# Side-chain replacements in a minibinder against a pentapeptide repeat protein

A loop tryptophan was the most distinctive residue of the binding site on the target, a pentapeptide repeat family protein from Cyanophyceae. The binder was a helical miniprotein of 63 residues.

Target sequence: MPRVTTAEELLAEYAAGERNFQESNLVGVDLVRATLQGANLRGANLSFGKLSGINLQEADLRGADLSSANLMGANLRGANLWEANLIGADLSFADLREANLHGAYLWEAKLTRAQLQGSDLSGAKIGGAVLTGADLSGAILPDGTVQPWAAPSASKAE

Starting binder sequence: GIDFKRKLSLEEVSKYFEEFHKKFTDEHFEKYKKKRKELIKKYKDLHEVRVAILRAMYDILKE

In silico complex, binder last:
Amino acid sequence: MPRVTTAEELLAEYAAGERNFQESNLVGVDLVRATLQGANLRGANLSFGKLSGINLQEADLRGADLSSANLMGANLRGANLWEANLIGADLSFADLREANLHGAYLWEAKLTRAQLQGSDLSGAKIGGAVLTGADLSGAILPDGTVQPWAAPSASKAE
Amino acid sequence: GIDFKRKLSLEEVSKYFEEFHKKFTDEHFEKYKKKRKELIKKYKDLHEVRVAILRAMYDILKE
């Protein structure tokens, strides 16, 4: 399995059909708006990454280090972020619907307007996280309780 | 003990973070969160930032 160290290497291998990038060291990498849907990035180091708008839908990010990464507007729908390090990450406007965030480290993470419907946040560490405008409908909360599904607002349902 | 006088590799730093996060609590984080933000701003080199943050976590866990 290749361990890549640059955006160029990663994207070239992905375009060639490779999906296994576990434990790759990609600190500070620039992958803005890149497509890595379904990639296996278990244990990868993406700390301080420039990842805004990245497509990581259904990616395997278990135990990955995403601390201090810019993930604004990222597509993380259905991603597996089990025990991922997201300390101080900017996830504003990210799509985290149905993501597995069980045990994730989200201290001081920005989740402003993030889509968290149906996600699993059980056991997540969220002290200091900013959840302004986040949609937690149907999510499993850090304490293990389930947030009810919200009805759509009448103004949005037009 | 970790010898912060020698240059830790990127891999070593990552493995220590993994170990330390499992031990860190909300109380531990509250003690260092301001320092963490200062360290991120202090260094240009991302490896130096990560080592400095790791050392701050180590000092908290040592207490």
């Amino acid at each position: 399995m290749p361990r890549v160290t640059t955006a160029e290497e990663l994207l070239a291998e992905y375009a060639a059909g490779e999906r296994n990038f576990q434990e790759s060291n990609l600190v500070g990498v620039d992958l803005v708006r890149a497509t890595l849907q379904g990639a296996n990035l278990r244990g990868a180091n993406l700390s301080f990454g420039k990842l805004s708008g990245i497509n990581l839908q259904e990616a395997d990010l278990r135990g990955a280090d995403l601390s201090s990464a810019n993930l604004m507007g990222a597509n993380l729908r259905g991603a597996n972020l089990w025990e991922a390090n997201l300390i101080g990450a900017d996830l504003s406007f990210a799509d985290l619907r149905e993501a597995n965030l069980h045990g994730a480290y989200l201290w001081e993470a920005k989740l402003t307007r993030a889509q968290l419907q149906g996600s699993d946040l059980s056991g997540a560490k969220i002290g200091g996280a900013v959840l302004t405008g986040a949609d937690l409908s149907g999510a499993i909360l850090p304490d293990g309780t389930v947030q009810p599904w919200a009805a759509p607002s009448a103004s949005k349902a037009e | 003990g970790i010898d912060f006088k020698r240059k830790l590799s990127l891999e070593e730093v990552s493995k220590y973070f993994e170990e330390f996060h499992k031990k860190f609590t909300d109380e531990h984080f509250e003690k260092y969160k301001k320092k963490r933000k200062e360290l991120i701003k202090k260094y240009k080199d991302l490896h130096e930032v990560r080592v400095a943050i790791l050392r701050a976590m180590y000092d908290i866990l040592k207490e």

All structures and outcomes below were computed by a structure prediction model, and none was verified experimentally. Each trial made replacements in the incumbent, the best design up to that point, and was judged against it.

## 1. p.Phe29Leu

Phe29, in binder helix 2, rested against target Ile87, Trp107 and Glu108. Its replacement with leucine was a large predicted loss, and the starting design remained the incumbent. The variant could not be placed confidently on the target. Leucine is hydrophobic but lacks the flat ring that probably suited this patch.

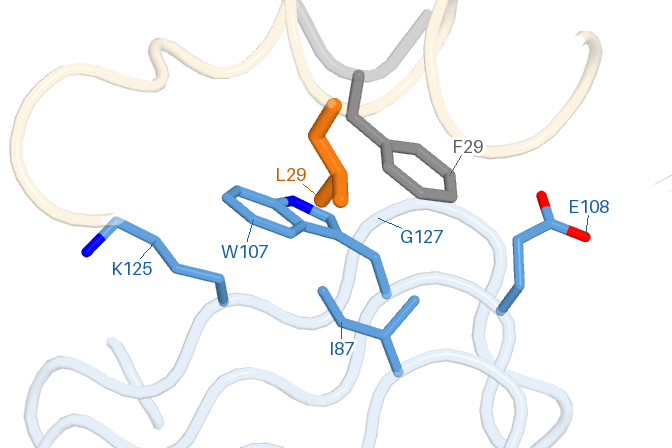
The p.Phe29Leu replacement is overlaid on the earlier pose, with the old side chain gray, the new one orange and target residues, including Ile87, Trp107 and Glu108, blue. In every panel, a dashed line is a polar contact in that particular model; the text counts only contacts that most of the models share.

## 2. p.Arg36Lys

Binder Arg36, in helix 2, hydrogen-bonded to target Ser68 and the backbone of Ile87, and also lay against Ile87. Lysine was predicted to be very harmful and was rejected. No reliable binding mode emerged. Positive charge alone seemed insufficient, perhaps because lysine cannot reproduce the spread of hydrogen-bond donors on arginine's guanidinium group.

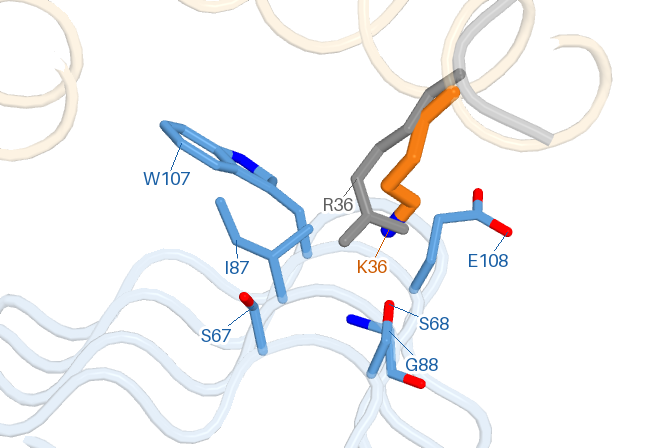
The p.Arg36Lys replacement is overlaid on the earlier pose near target Ser68 and Ile87.

## 3. p.Asp26Ser and p.Ile40Ala

In binder helix 2, Asp26 hydrogen-bonded to target Trp107 and Ile40 contacted target Phe48. With both shortened, the design was far less likely to bind, by the model, and was dropped. Its placement was uncertain. A lost hydrogen bond, reduced hydrophobic contact or both could have been responsible.

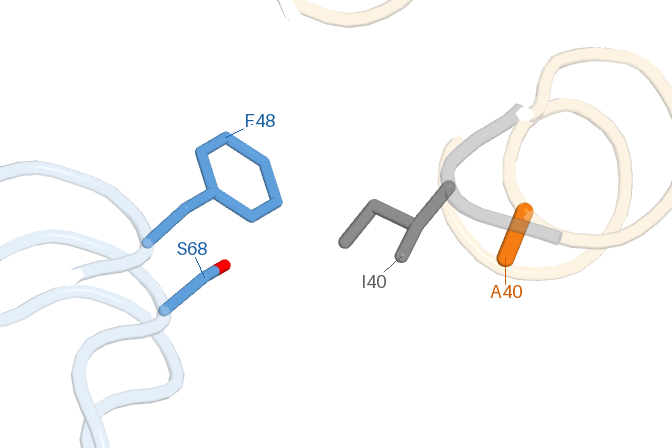
The p.Ile40Ala replacement is superimposed on the earlier pose beside target Phe48 and Ser68.

## 4. p.Phe29Ile

Isoleucine replaced the binder ring that met target Ile87, Trp107 and Glu108. This was expected to hurt badly, so Phe29 stayed. The model found no dependable arrangement for the complex. As with leucine, a branched aliphatic group appeared to be a poor substitute for an aromatic face.

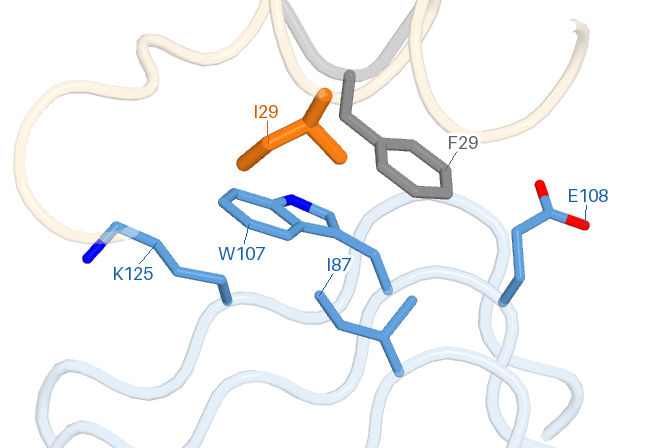
The p.Phe29Ile replacement is overlaid on the earlier pose among target Ile87, Trp107 and Glu108.

## 5. p.Leu10Glu

Leu10, in binder helix 1, leaned on target Asn25. Glutamate brought a large predicted gain, and this variant became the incumbent. Glu10 only grazed target Asn25, Val27 and Asn45, so no strong new contact explained the result. A polar side chain may have suited these largely polar surroundings better than leucine.

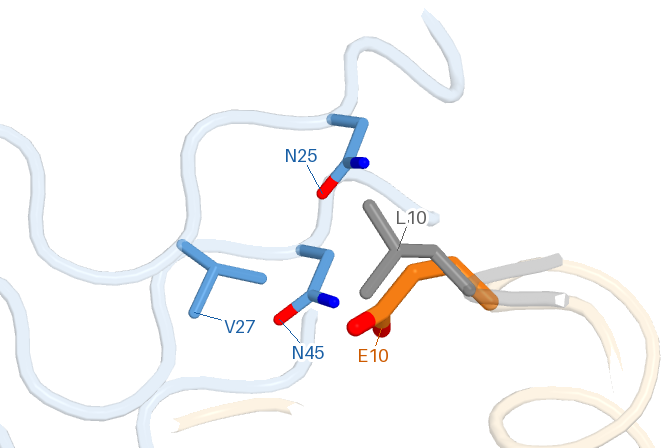
The p.Leu10Glu replacement is shown with target Asn25, Val27 and Asn45.

## 6. p.Leu46Pro

Binder Leu46, in helix 3, sat against target Val27 and Phe48. Proline was predicted to be strongly deleterious and was not kept. The variant had no trustworthy docked position. Because proline lacks a backbone amide hydrogen and restricts the chain, it may have distorted the helix as well as removing leucine's hydrophobic reach.

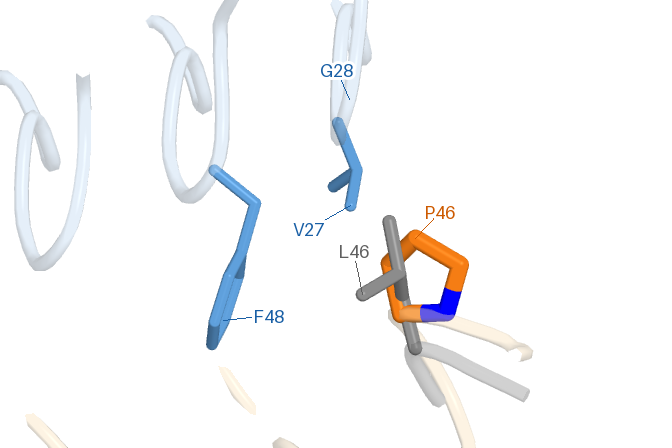
The p.Leu46Pro replacement appears beside target Val27, Gly28 and Phe48.

## 7. p.Lys37Ile

Lys37, in binder helix 2, formed a salt bridge with target Glu108. Replacing it with isoleucine gave a predicted loss, leaving the incumbent in place. Ile37 made no persistent contact with the target, and the missing charge pair was the likely cost.

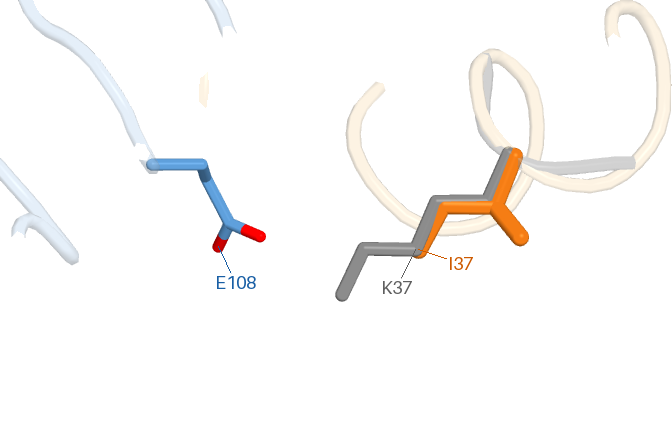
The p.Lys37Ile replacement is shown with target Glu108.

## 8. p.Phe29Ile

Isoleucine was tried again in place of binder Phe29, the partner of target Ile87, Trp107 and Glu108, now in the design carrying Glu10. It was predicted to be very harmful and was discarded. The complex again could not be modelled with confidence, suggesting that the gain in helix 1 did not compensate for losing the ring.

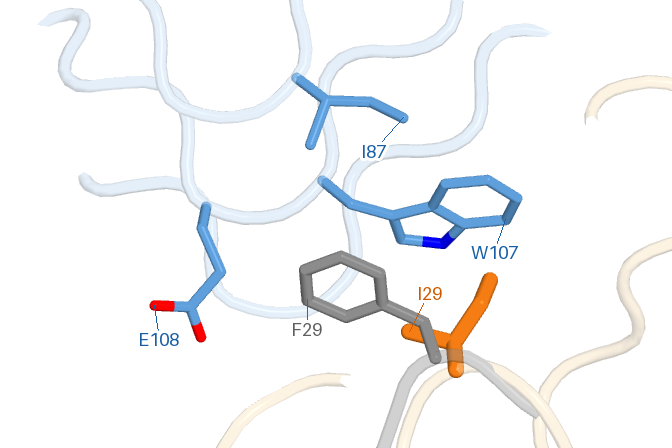
The p.Phe29Ile replacement is superimposed on the earlier pose with target Ile87, Trp107 and Glu108.

## 9. p.Ile40Val

Binder Ile40, which contacted target Phe48, was shortened by one carbon. By the model, the variant was much less likely to bind, and isoleucine was retained. No convincing bound structure was obtained. Such sensitivity to a conservative replacement suggested that isoleucine's full length was needed to pack against the target's ring.

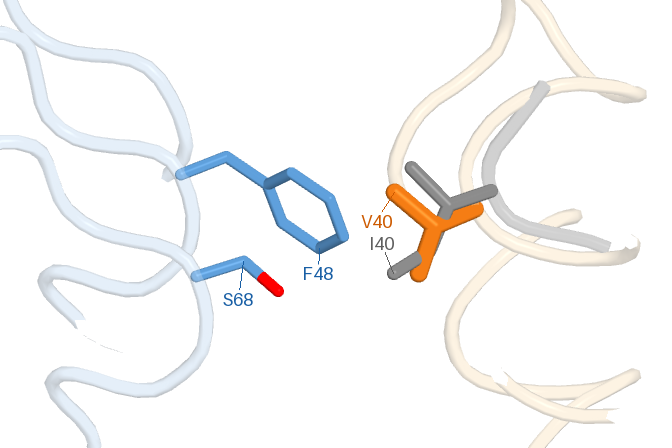
The p.Ile40Val replacement appears near target Phe48 and Ser68.

## 10. p.His21Leu

His21, in binder helix 1, lay against target Asn85, Ile87 and Tyr105. Leucine was predicted to be beneficial and joined Glu10 in the incumbent. Leu21 still met target Asn85 and Tyr105, though no longer Ile87. A nonpolar side chain may have fitted the tyrosine better, and leucine's preference for helices could also have contributed.

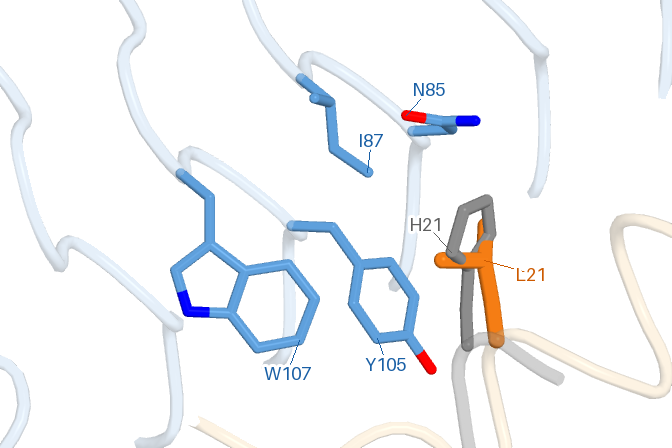
The p.His21Leu replacement is shown among target Asn85, Ile87, Tyr105 and Trp107.

## 11. p.Leu46Ile and p.Arg50Ser

In binder helix 3, Leu46 contacted target Val27 and Phe48, while Arg50 hydrogen-bonded to target Ser47 and formed a salt bridge with Asp65. Together the replacements produced a large predicted loss, and neither was kept.

Ile46 preserved leucine's contacts, but Ser50 only brushed target Phe48. Binder Ile40 also lost its contact with that ring, although binder Glu10 gained a hydrogen bond to target Asn25. Thinner packing around target Phe48 was a plausible cause, but neither replacement was tested alone.

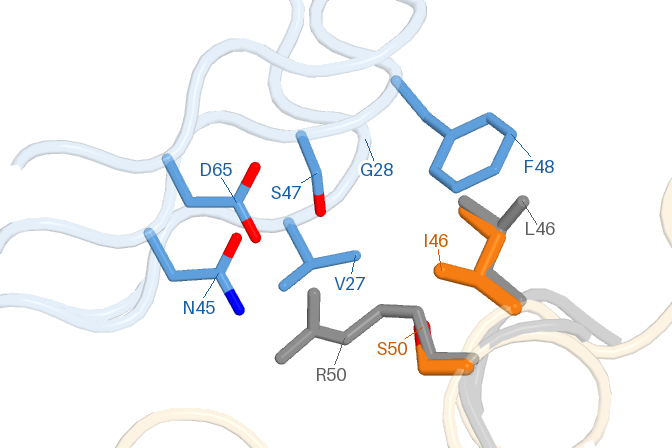
The p.Leu46Ile and p.Arg50Ser replacements are drawn with target Val27, Ser47, Phe48 and Asp65.

## 12. p.Phe24Tyr and p.Phe29Trp

Phe24, in a binder loop, touched target Trp107, and binder Phe29 met target Ile87, Trp107 and Glu108. Enlarging both was expected to hurt greatly, so the incumbent stood. The new rings kept the same partners and binder Arg50 gained contact with target Val27, while binder Arg36 lost its hydrogen bond to the target Ile87 backbone. Tryptophan may have been too bulky, although the contacts did not clearly explain so large a loss.

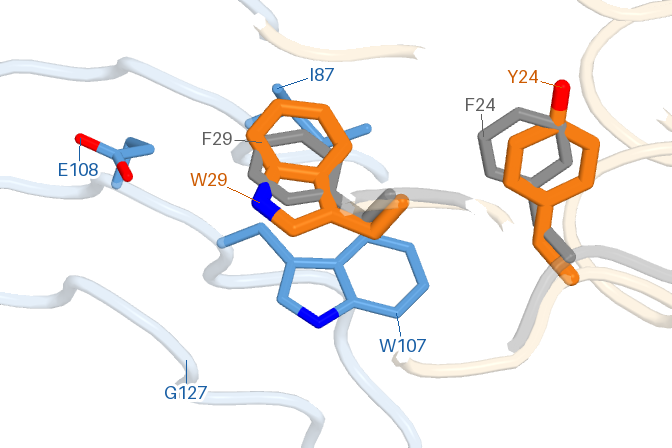
The p.Phe24Tyr and p.Phe29Trp replacements appear with target Ile87, Trp107 and Glu108.

## 13. p.Glu10Gln and p.Glu18Lys

In the incumbent's helix 1, Glu10 rested on target Asn25, and Glu18 had no lasting target contact. The pair of replacements was predicted to be helpful, and both were carried forward.

Gln10 lightly touched target Asn25 and Val27, Lys18 skimmed target Gly43 and Gly63, and binder Arg50 gained packing against target Val27. These modest contacts explained little. A less negative helix may have suited the target's acidic residues, but the gain could not be assigned to either replacement.

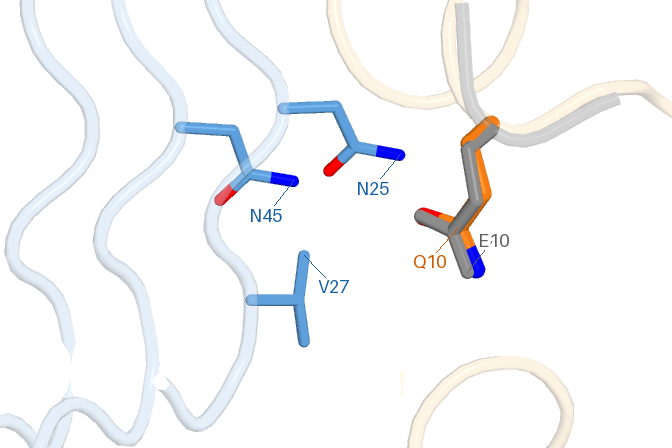
The p.Glu10Gln replacement is shown beside target Asn25, Val27 and Asn45.

## 14. p.Phe24Tyr

Binder Phe24, against target Trp107, was this time replaced alone. Tyrosine was predicted to be roughly neutral and was not adopted. Tyr24 kept the tryptophan contact, and binder Lys18 gained a salt bridge with target Glu23. Binder Lys33 lost its packing against target Glu108, and binder Arg36 its hydrogen bond to the target Ile87 backbone. The hydroxyl seemed tolerated, pointing to Trp29 as the likelier problem in trial 12, although the backgrounds differed.

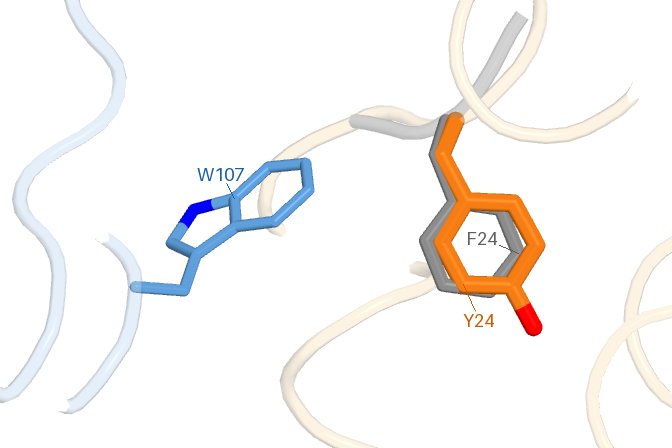
The p.Phe24Tyr replacement is drawn next to target Trp107.

## 15. p.Leu21Tyr

Binder Leu21 contacted target Asn85 and Tyr105, and its backbone hydrogen-bonded to the latter. Tyrosine made the design far less likely to bind, by the model, and leucine stayed. Tyr21 nevertheless touched target Asn85, Ile87 and Tyr105 and hydrogen-bonded to Asn85. Binder Lys18 paired with target Glu23, but the backbone bond to target Tyr105 disappeared, as did binder Lys33's contact with target Glu108. The larger ring may have displaced the helix, outweighing its added contacts.

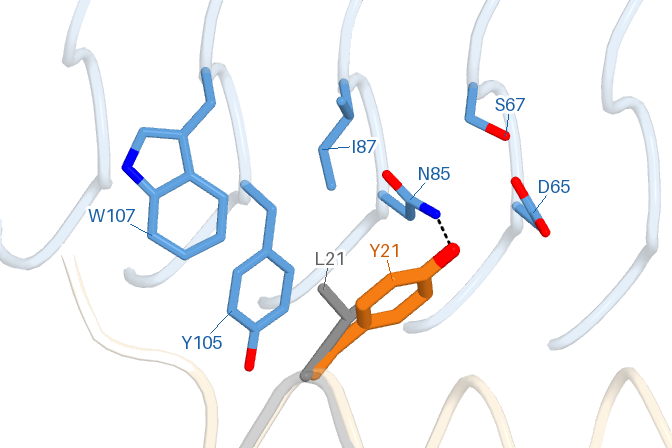
The p.Leu21Tyr replacement appears among target Asn85, Ile87 and Tyr105.

## 16. p.Phe29Tyr and p.Arg50Leu

Binder Phe29 met target Ile87, Trp107 and Glu108, while binder Arg50 touched target Val27 and formed a salt bridge with Asp65. The combination was predicted to be harmless but no real improvement, leaving the incumbent unchanged.

Tyr29 kept phenylalanine's partners, and Leu50 lay against target Val27 and Phe48. Binder Gln10 gained packing against target Asn25, binder Ser14 a hydrogen bond to target Asn45, and binder Lys18 a salt bridge with target Glu23. Binder Lys33 and Arg36 lost the same contacts as in trial 14. The bridge to target Asp65 thus appeared dispensable in this combination, possibly because leucine supplied packing that serine could not.

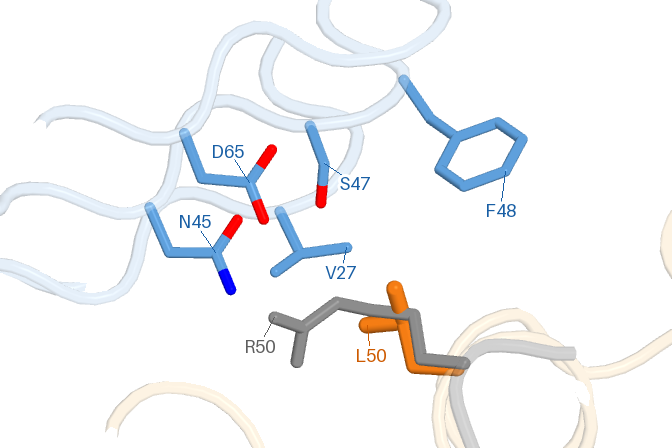
The p.Arg50Leu replacement is shown with target Val27, Phe48 and Asp65.

## The best design and what the predictions favored

The best design came from trial 13 and differed from the start by p.Leu10Gln, p.Glu18Lys and p.His21Leu. It represented a large predicted gain, and its interface was modelled with confidence.

Final binder sequence: GIDFKRKLSQEEVSKYFKEFLKKFTDEHFEKYKKKRKELIKKYKDLHEVRVAILRAMYDILKE

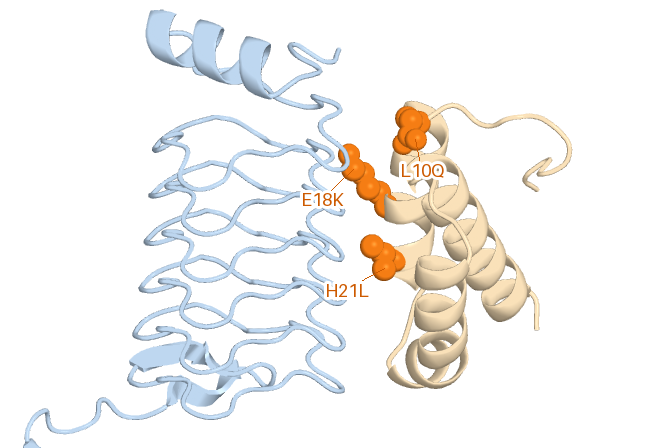
The final complex is shown with the target pale blue, the binder pale orange and side chains that differ from the start as orange spheres.

The predictions favored a binder that covered two hydrophobic patches. Around target Ile87 and Trp107, they favored a six-membered aromatic ring at binder position 29 and arginine at 36, with phenylalanine or tyrosine at 24 and lysine at 37 facing target Glu108. Binder Asp26 added a hydrogen bond but was never tested alone. Around target Val27 and Phe48, they favored binder Ile40 and Leu46, alongside the untested Val49, and accepted arginine or, in one combination, leucine at 50.

In binder helix 1, the predictions preferred leucine at 21 and a polar residue at 10, best as glutamine together with Lys18. They disfavored aliphatic residues and probably tryptophan at 29, lysine at 36, isoleucine at 37, shorter side chains at 40, proline at 46, tyrosine at 21, and Ile46 combined with Ser50.